Substitutions in a minibinder against a Sphingomonas TonB C-terminal domain-containing protein

The target was a TonB C-terminal domain-containing protein from Sphingomonas. Its site consisted of a largely hydrophobic helical surface bordered by loops carrying arginines.

Target sequence: MSVILLALAQAAQVTAFVSRSEGEEAPPALTVAATQESAASVPGDLSGLPELKFRRRRTMPPALSSFVRDEVAARRCEAADKRLRVNLAVLVAEDGQLRRIHPQAIGCPTVEQYASGVMLSMARANLLPVGETRWFRTSLLFQWQ

Starting binder, 72 residues: GPKYKAEPQRDKNGNITFLQILDKDDDLVNVYRVSDVFPDVTKGLTTLQVLKELEKNGKVKISDYDLSNVDQ

The predicted pose of the binder on its target:
């Protein structure tokens, strides 16, 4: 900060490997270019990701499954045994702040977007610090009778 | 007495598609699909407008809700 963001006037230069700055020893803070996400790509394969952990466990009341039931009944989505799991990738900042949610595609865009909103509510202000910004996996299981 | 909060879930255009109902502990306790109460119009609705229509349909009682942060 105090450095000097003035040095920022130096604009766009990646000098961050040096903080020793009279000698440029410190990594330039600006290597973290404000325009660049450190984990920009959504993972294609979720199986290697760590499982998302919540500060407080959230429950899924039956009412949350009604929309999914209706999409299946309208044949906009397919499900077996009156249940449907949506897997999601979630990008979490080092301090536990939620950055992105991406539902795995299951051929049901309406349900995928709905599940993302449900996950946002469950995860907002409810994640543990994680040490580095990274992707996690999680899922929602919708069930109905 | 117990209070609920209503939080809109919005699409990419900012239109409310679902209204999520949270209790005082921020647990999700219900969700309402906006198109069920506004089948022909979803554009430009506010959270308060959705709550009022839900109340008209007997789904909620607005007096149970904290409206301090609800867009109107």

The binder met this site with three strands and a loop. Its F18, L28 and V31 supplied hydrophobic packing, Q9, Q20 and the backbone of D25 made hydrogen bonds, and E7, D27 and R33 formed salt bridges. Each trial altered the best design so far, called the reference, and was compared with it. The structures and binding effects may be plausible, but all were computed rather than measured.

Trial 1 was F18→L/Q20→F/D27→N. In the starting binder, F18 lay against target F67 and Y114, Q20 hydrogen-bonded to target S121 and the G117 backbone, and D27 paired with target R56 and R58. Predicted affinity fell. The variant could not be placed reliably on the target, and the loss could not be assigned to any one substitution.

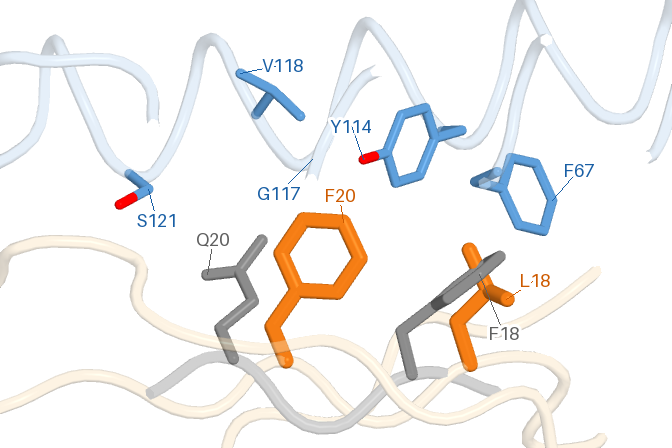
Q20→F and F18→L, with the old side chains in gray, the new ones in orange, and target F67, Y114, G117, V118 and S121 in blue. These views use one predicted model apiece and draw its polar contacts as dashes; the discussion ignores those that don't recur across predictions.

Trial 2, V29→L/V31→I, changed the third strand, where V29 grazed target P61 and A63, and V31 rested on target L64 and Y114. The pair was computed to be unfavorable. No dependable binding geometry emerged, so crowding by the larger side chains was only a possible explanation.

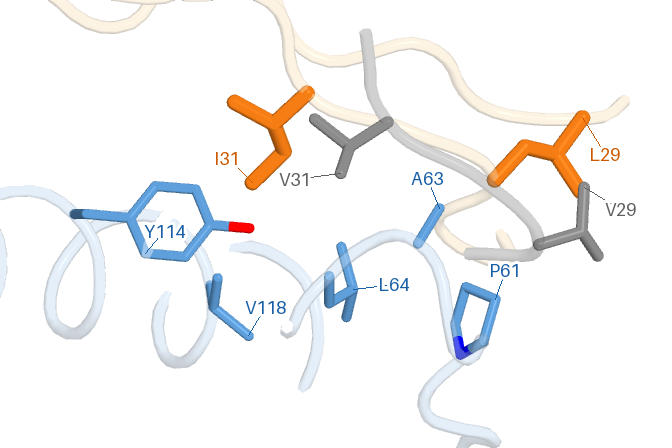
V31→I and V29→L beside target P61, A63, L64, Y114 and V118.

Trial 3 made D26→P/D27→E/L28→F in the binder's loop. D26 had only brushed target R58, D27 had bridged to R56 and R58, and L28 had sat against target L64 and S121. Predicted affinity fell sharply, and the binder's position became uncertain. Proline restricts the backbone and the other substitutions add length or bulk, so any of them might have disturbed the loop's fit.

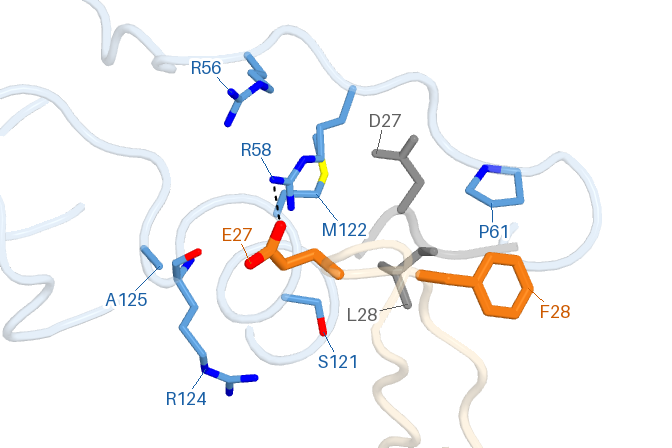
L28→F and D27→E with target residues including R56, R58, S121 and R124.

Trial 4 was K5→R/R33→K. K5, on the first strand, had no lasting target contact, while R33, on the third, lay against target F67 and formed a salt bridge with D70. Predicted affinity rose, and the variant became the reference. R5 likewise made no lasting contact, and K33 kept the packing against F67 without the salt bridge. These contacts did not explain the gain, and neither substitution was tested alone.

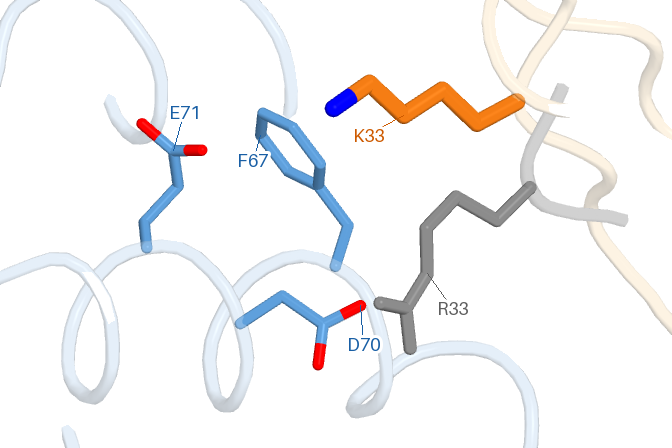
R33→K near target F67, D70 and E71.

In trial 5, Q9→M replaced a first-strand glutamine that hydrogen-bonded to the backbone of target Q113 and lay over G117. The change was computed to be strongly unfavorable. Methionine contacted target Y114 and G117, but its side chain could not donate a hydrogen bond. In this reference, the added packing apparently did not make up for that loss.

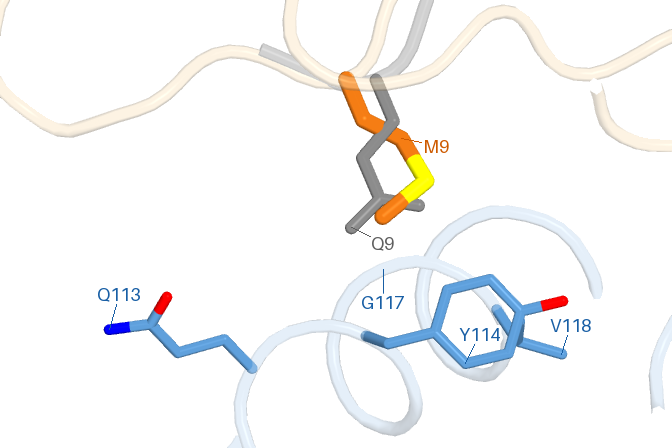
Q9→M alongside target Q113, Y114, G117 and V118.

Trial 6 tested D27→N alone, at a loop aspartate that paired with target R58 in the current reference. Predicted affinity fell. Asparagine made only glancing contact with R58, and the backbone hydrogen bond from binder D25 to that arginine also disappeared. Since asparagine is close to aspartate in size but neutral, the negative charge probably helped hold the loop against the target.

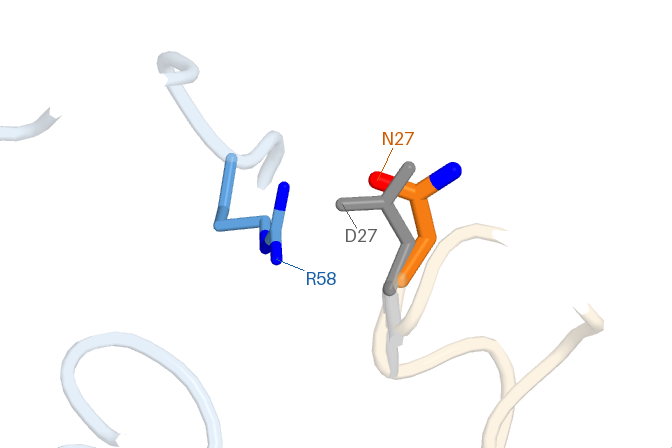
D27→N and target R58, with the old binder superimposed on the new pose.

Trial 7 tested Q20→F alone, replacing the second-strand glutamine that hydrogen-bonded to target S121 and the G117 backbone. The substitution was computed to be favorable and was carried forward. The ring nestled among target L64, Y114, G117 and V118. Binder E7 also gained a hydrogen bond to S121, and the backbone of binder D26 gained one to target R58. Glycine leaves a hollow on a helix surface, and phenylalanine plausibly filled this one while E7 took over as the serine's polar partner. The combination in trial 1 had hidden this benefit.

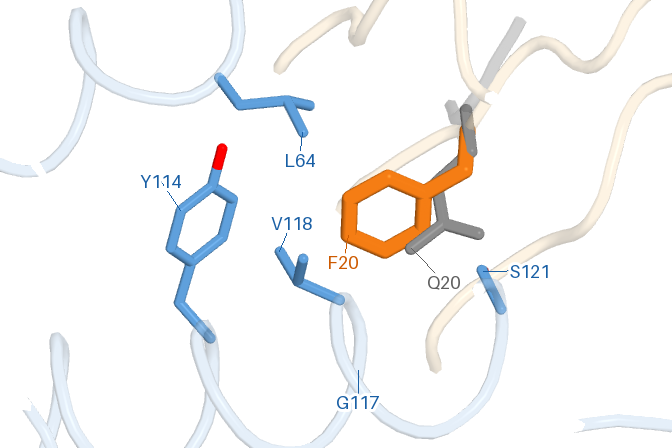
Q20→F with target L64, Y114, G117, V118 and S121.

Trial 8 combined E7→L/Q9→M on the first strand. E7 had bonded to target S121 and formed a salt bridge with R124, while Q9 had engaged the target's Q113 backbone and G117. A large fall in predicted affinity followed. The binder shifted, leaving L7 scarcely in reach of S121 and R124, and M9 against Q113 and Y114. Binder F20 lost contact with target L64, and binder R5 came close to the similarly charged target R124. Removing the glutamate may have both released an anchor and exposed a repulsion.

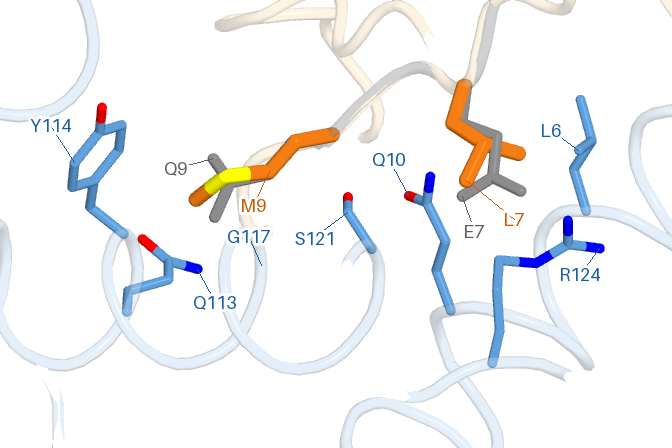
Q9→M and E7→L near target Q113, Y114, G117, S121 and R124, with the old binder superimposed on the new pose.

Trial 9 isolated E7→L, again replacing the partner of target S121 and R124. By itself it was computed to be strongly unfavorable, and no reliable complex was obtained. Leucine's side chain can form neither a hydrogen bond nor a salt bridge, which likely accounted for the loss. This substitution alone could therefore have been enough to cause the fall in trial 8.

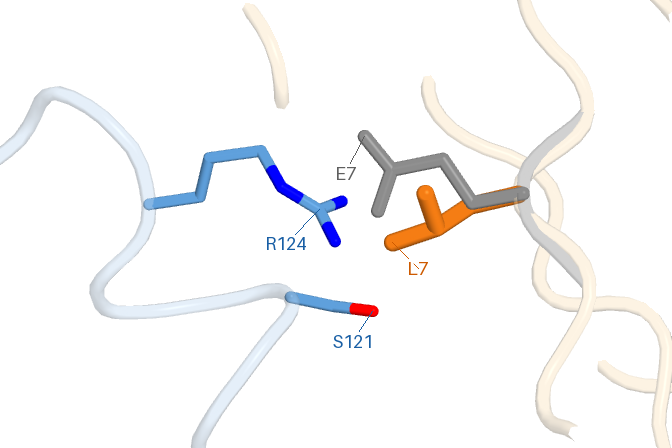
E7→L near target S121 and R124, with the variant superimposed on the earlier design's pose.

Trial 10, T17→S, trimmed a methyl group from a second-strand residue that had no persistent contact with the target. Predicted affinity was essentially unchanged, and the reference was retained. Serine made no persistent contact either. The backbone hydrogen bond from binder D25 to target R58 was lost, seemingly at little cost.

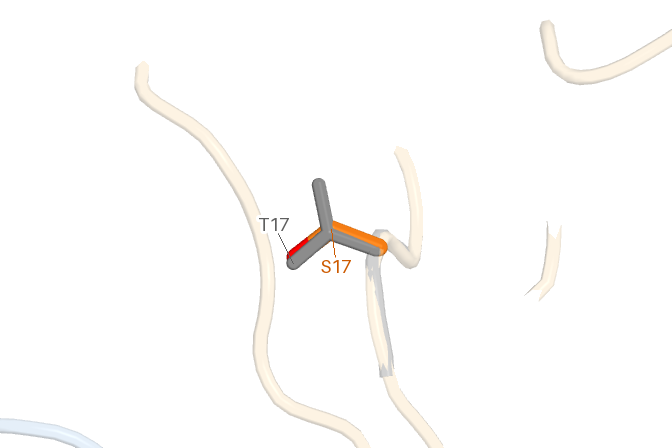
T17→S, with no target residue near enough to be drawn.

Trial 11 was F18→L/D27→N. In the reference, F18 rested on target F67 and Y114, and D27 formed salt bridges with target R56 and R58. Predicted affinity fell steeply, and the variant had no well-defined placement. D27→N had already been unfavorable alone, and losing the aromatic ring may have added to the damage.

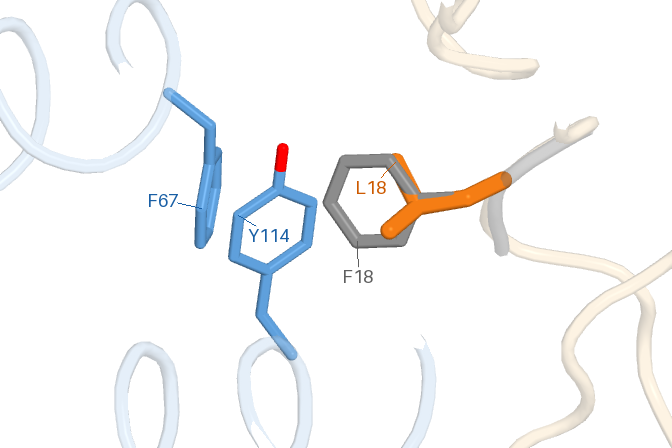
F18→L near target F67 and Y114, with the variant overlaid on the earlier design's pose.

Trial 12 introduced Q9→M/T17→S/Q72→D. Q9 still bonded to the backbone of target Q113 and lay over G117, whereas T17 and the C-terminal Q72 had no stable target contacts. Together the substitutions were computed to be favorable, and all three entered the reference. M9 spread across target Q113, Y114 and G117, while S17 and D72 formed no stable contacts. The backbones of binder D25 and D26 lost their hydrogen bonds to target R58.

The source of the gain was unresolved, since Q9→M had been strongly unfavorable in trial 5 and T17→S neutral in trial 10. Methionine may have suited the patch better once binder F20 lay on it, or the charge of D72 may have complemented the target's arginines from a distance.

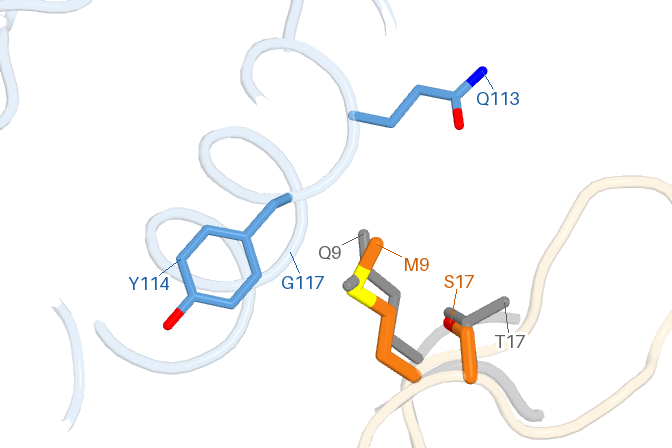
Q9→M and T17→S with target Q113, Y114 and G117.

Trial 13 made F18→L alone, removing the second-strand ring that lay against target F67 and Y114. The result was a steep fall in predicted affinity, with a complex too uncertain for new contacts to be assigned. Leucine is hydrophobic too, so the target's aromatic pair probably needed the broader, flat surface of phenylalanine.

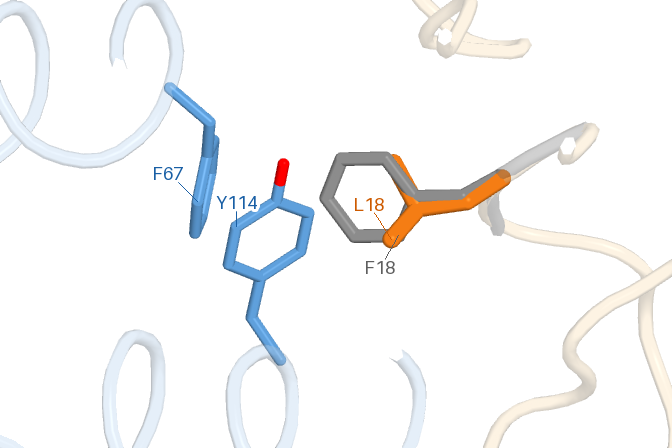
F18→L beside target F67 and Y114, with the variant superimposed on the earlier design's pose.

In trial 14, F20→Y added a hydroxyl to the ring seated among target L64, Y114, G117 and V118. This was computed to be highly unfavorable, and the binder could not be positioned with confidence. The hydroxyl may have lacked room or a hydrogen-bonding partner at the ring's tip. The original glutamine was also polar, but it was shorter and flexible and had found partners.

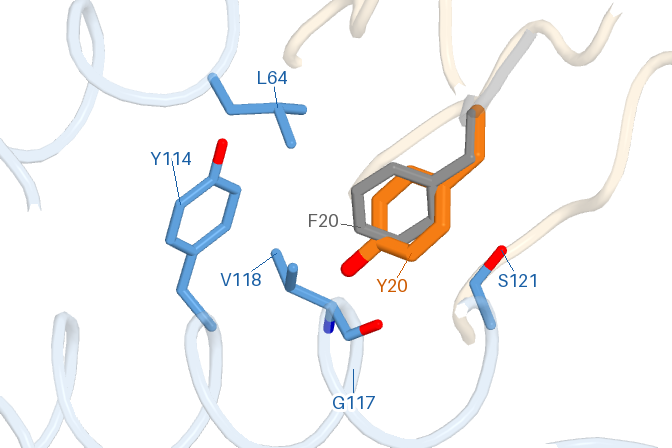
F20→Y among target L64, Y114, G117, V118 and S121.

Trial 15, K33→I, replaced the third-strand lysine that leaned on target F67. Predicted affinity fell markedly. Isoleucine still touched F67, so the contacts alone did not account for the result. With target D70 and E71 nearby, a long, positively charged side chain such as lysine or the original arginine may have fitted better than a neutral, branched one.

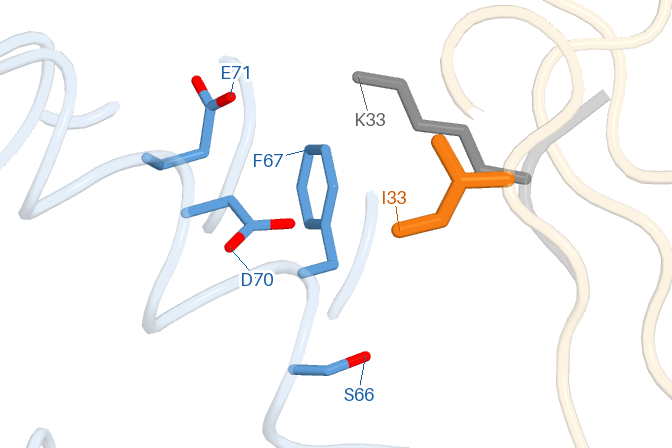
K33→I near target S66, F67, D70 and E71.

Trial 16, L28→I, changed the branching of the loop residue that sat against target L64 and S121. Predicted affinity rose, and the substitution was kept. I28 retained the contact with L64 but not with S121. The backbone of binder D25 regained its hydrogen bond to target R58, and binder V31 gained contact with target A63. Isoleucine may have helped indirectly, by settling the loop and the adjoining strand against the target.

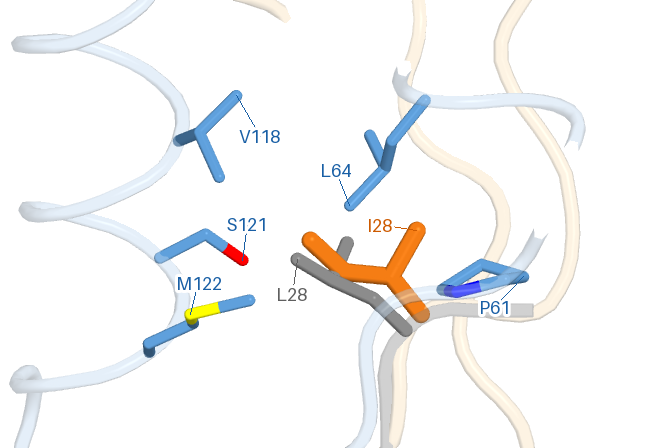
L28→I with target P61, L64, V118, S121 and M122.

The best design overall came from trial 16 and carried K5→R/Q9→M/T17→S/Q20→F/L28→I/R33→K/Q72→D. Its predicted affinity was far above that of the starting binder, and its interface was modelled with confidence.

Final sequence: GPKYRAEPMRDKNGNISFLFILDKDDDIVNVYKVSDVFPDVTKGLTTLQVLKELEKNGKVKISDYDLSNVDD

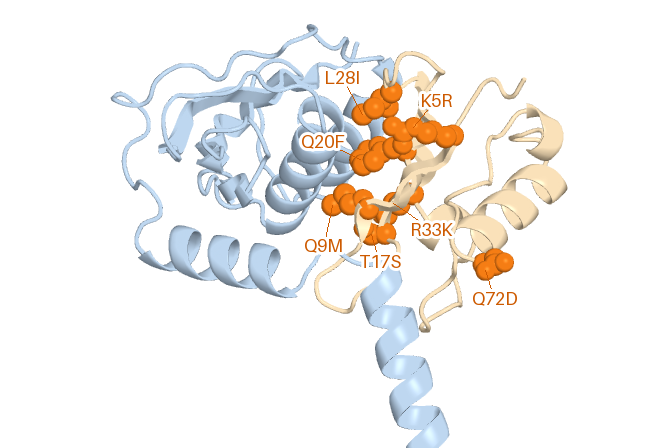
The whole final complex, with the target in pale blue, the binder in pale orange, and the side chains that differ from the start as orange spheres.

Overall, the predictions favored an aromatic center, with binder F18 against target F67 and Y114, and binder F20 over target G117 among L64, Y114 and V118. Beside it, the binder's branched I28 and V31 covered target L64. At the edges they favored complementary charges: binder E7 at target S121 and R124, binder D27 at target R56 and R58, and binder K33 along target F67 near its acidic neighbors. Methionine at binder position 9 was favored only in a design that also had E7, S17, F20 and D72.

The binder substitutions to avoid, by these predictions, were those that removed the charge at position 7, 27 or 33, exchanged the ring at 18 for leucine, or added a hydroxyl to the ring at 20. Bulkier residues at positions 28, 29 and 31 were also disfavored, although they were tried only in combinations.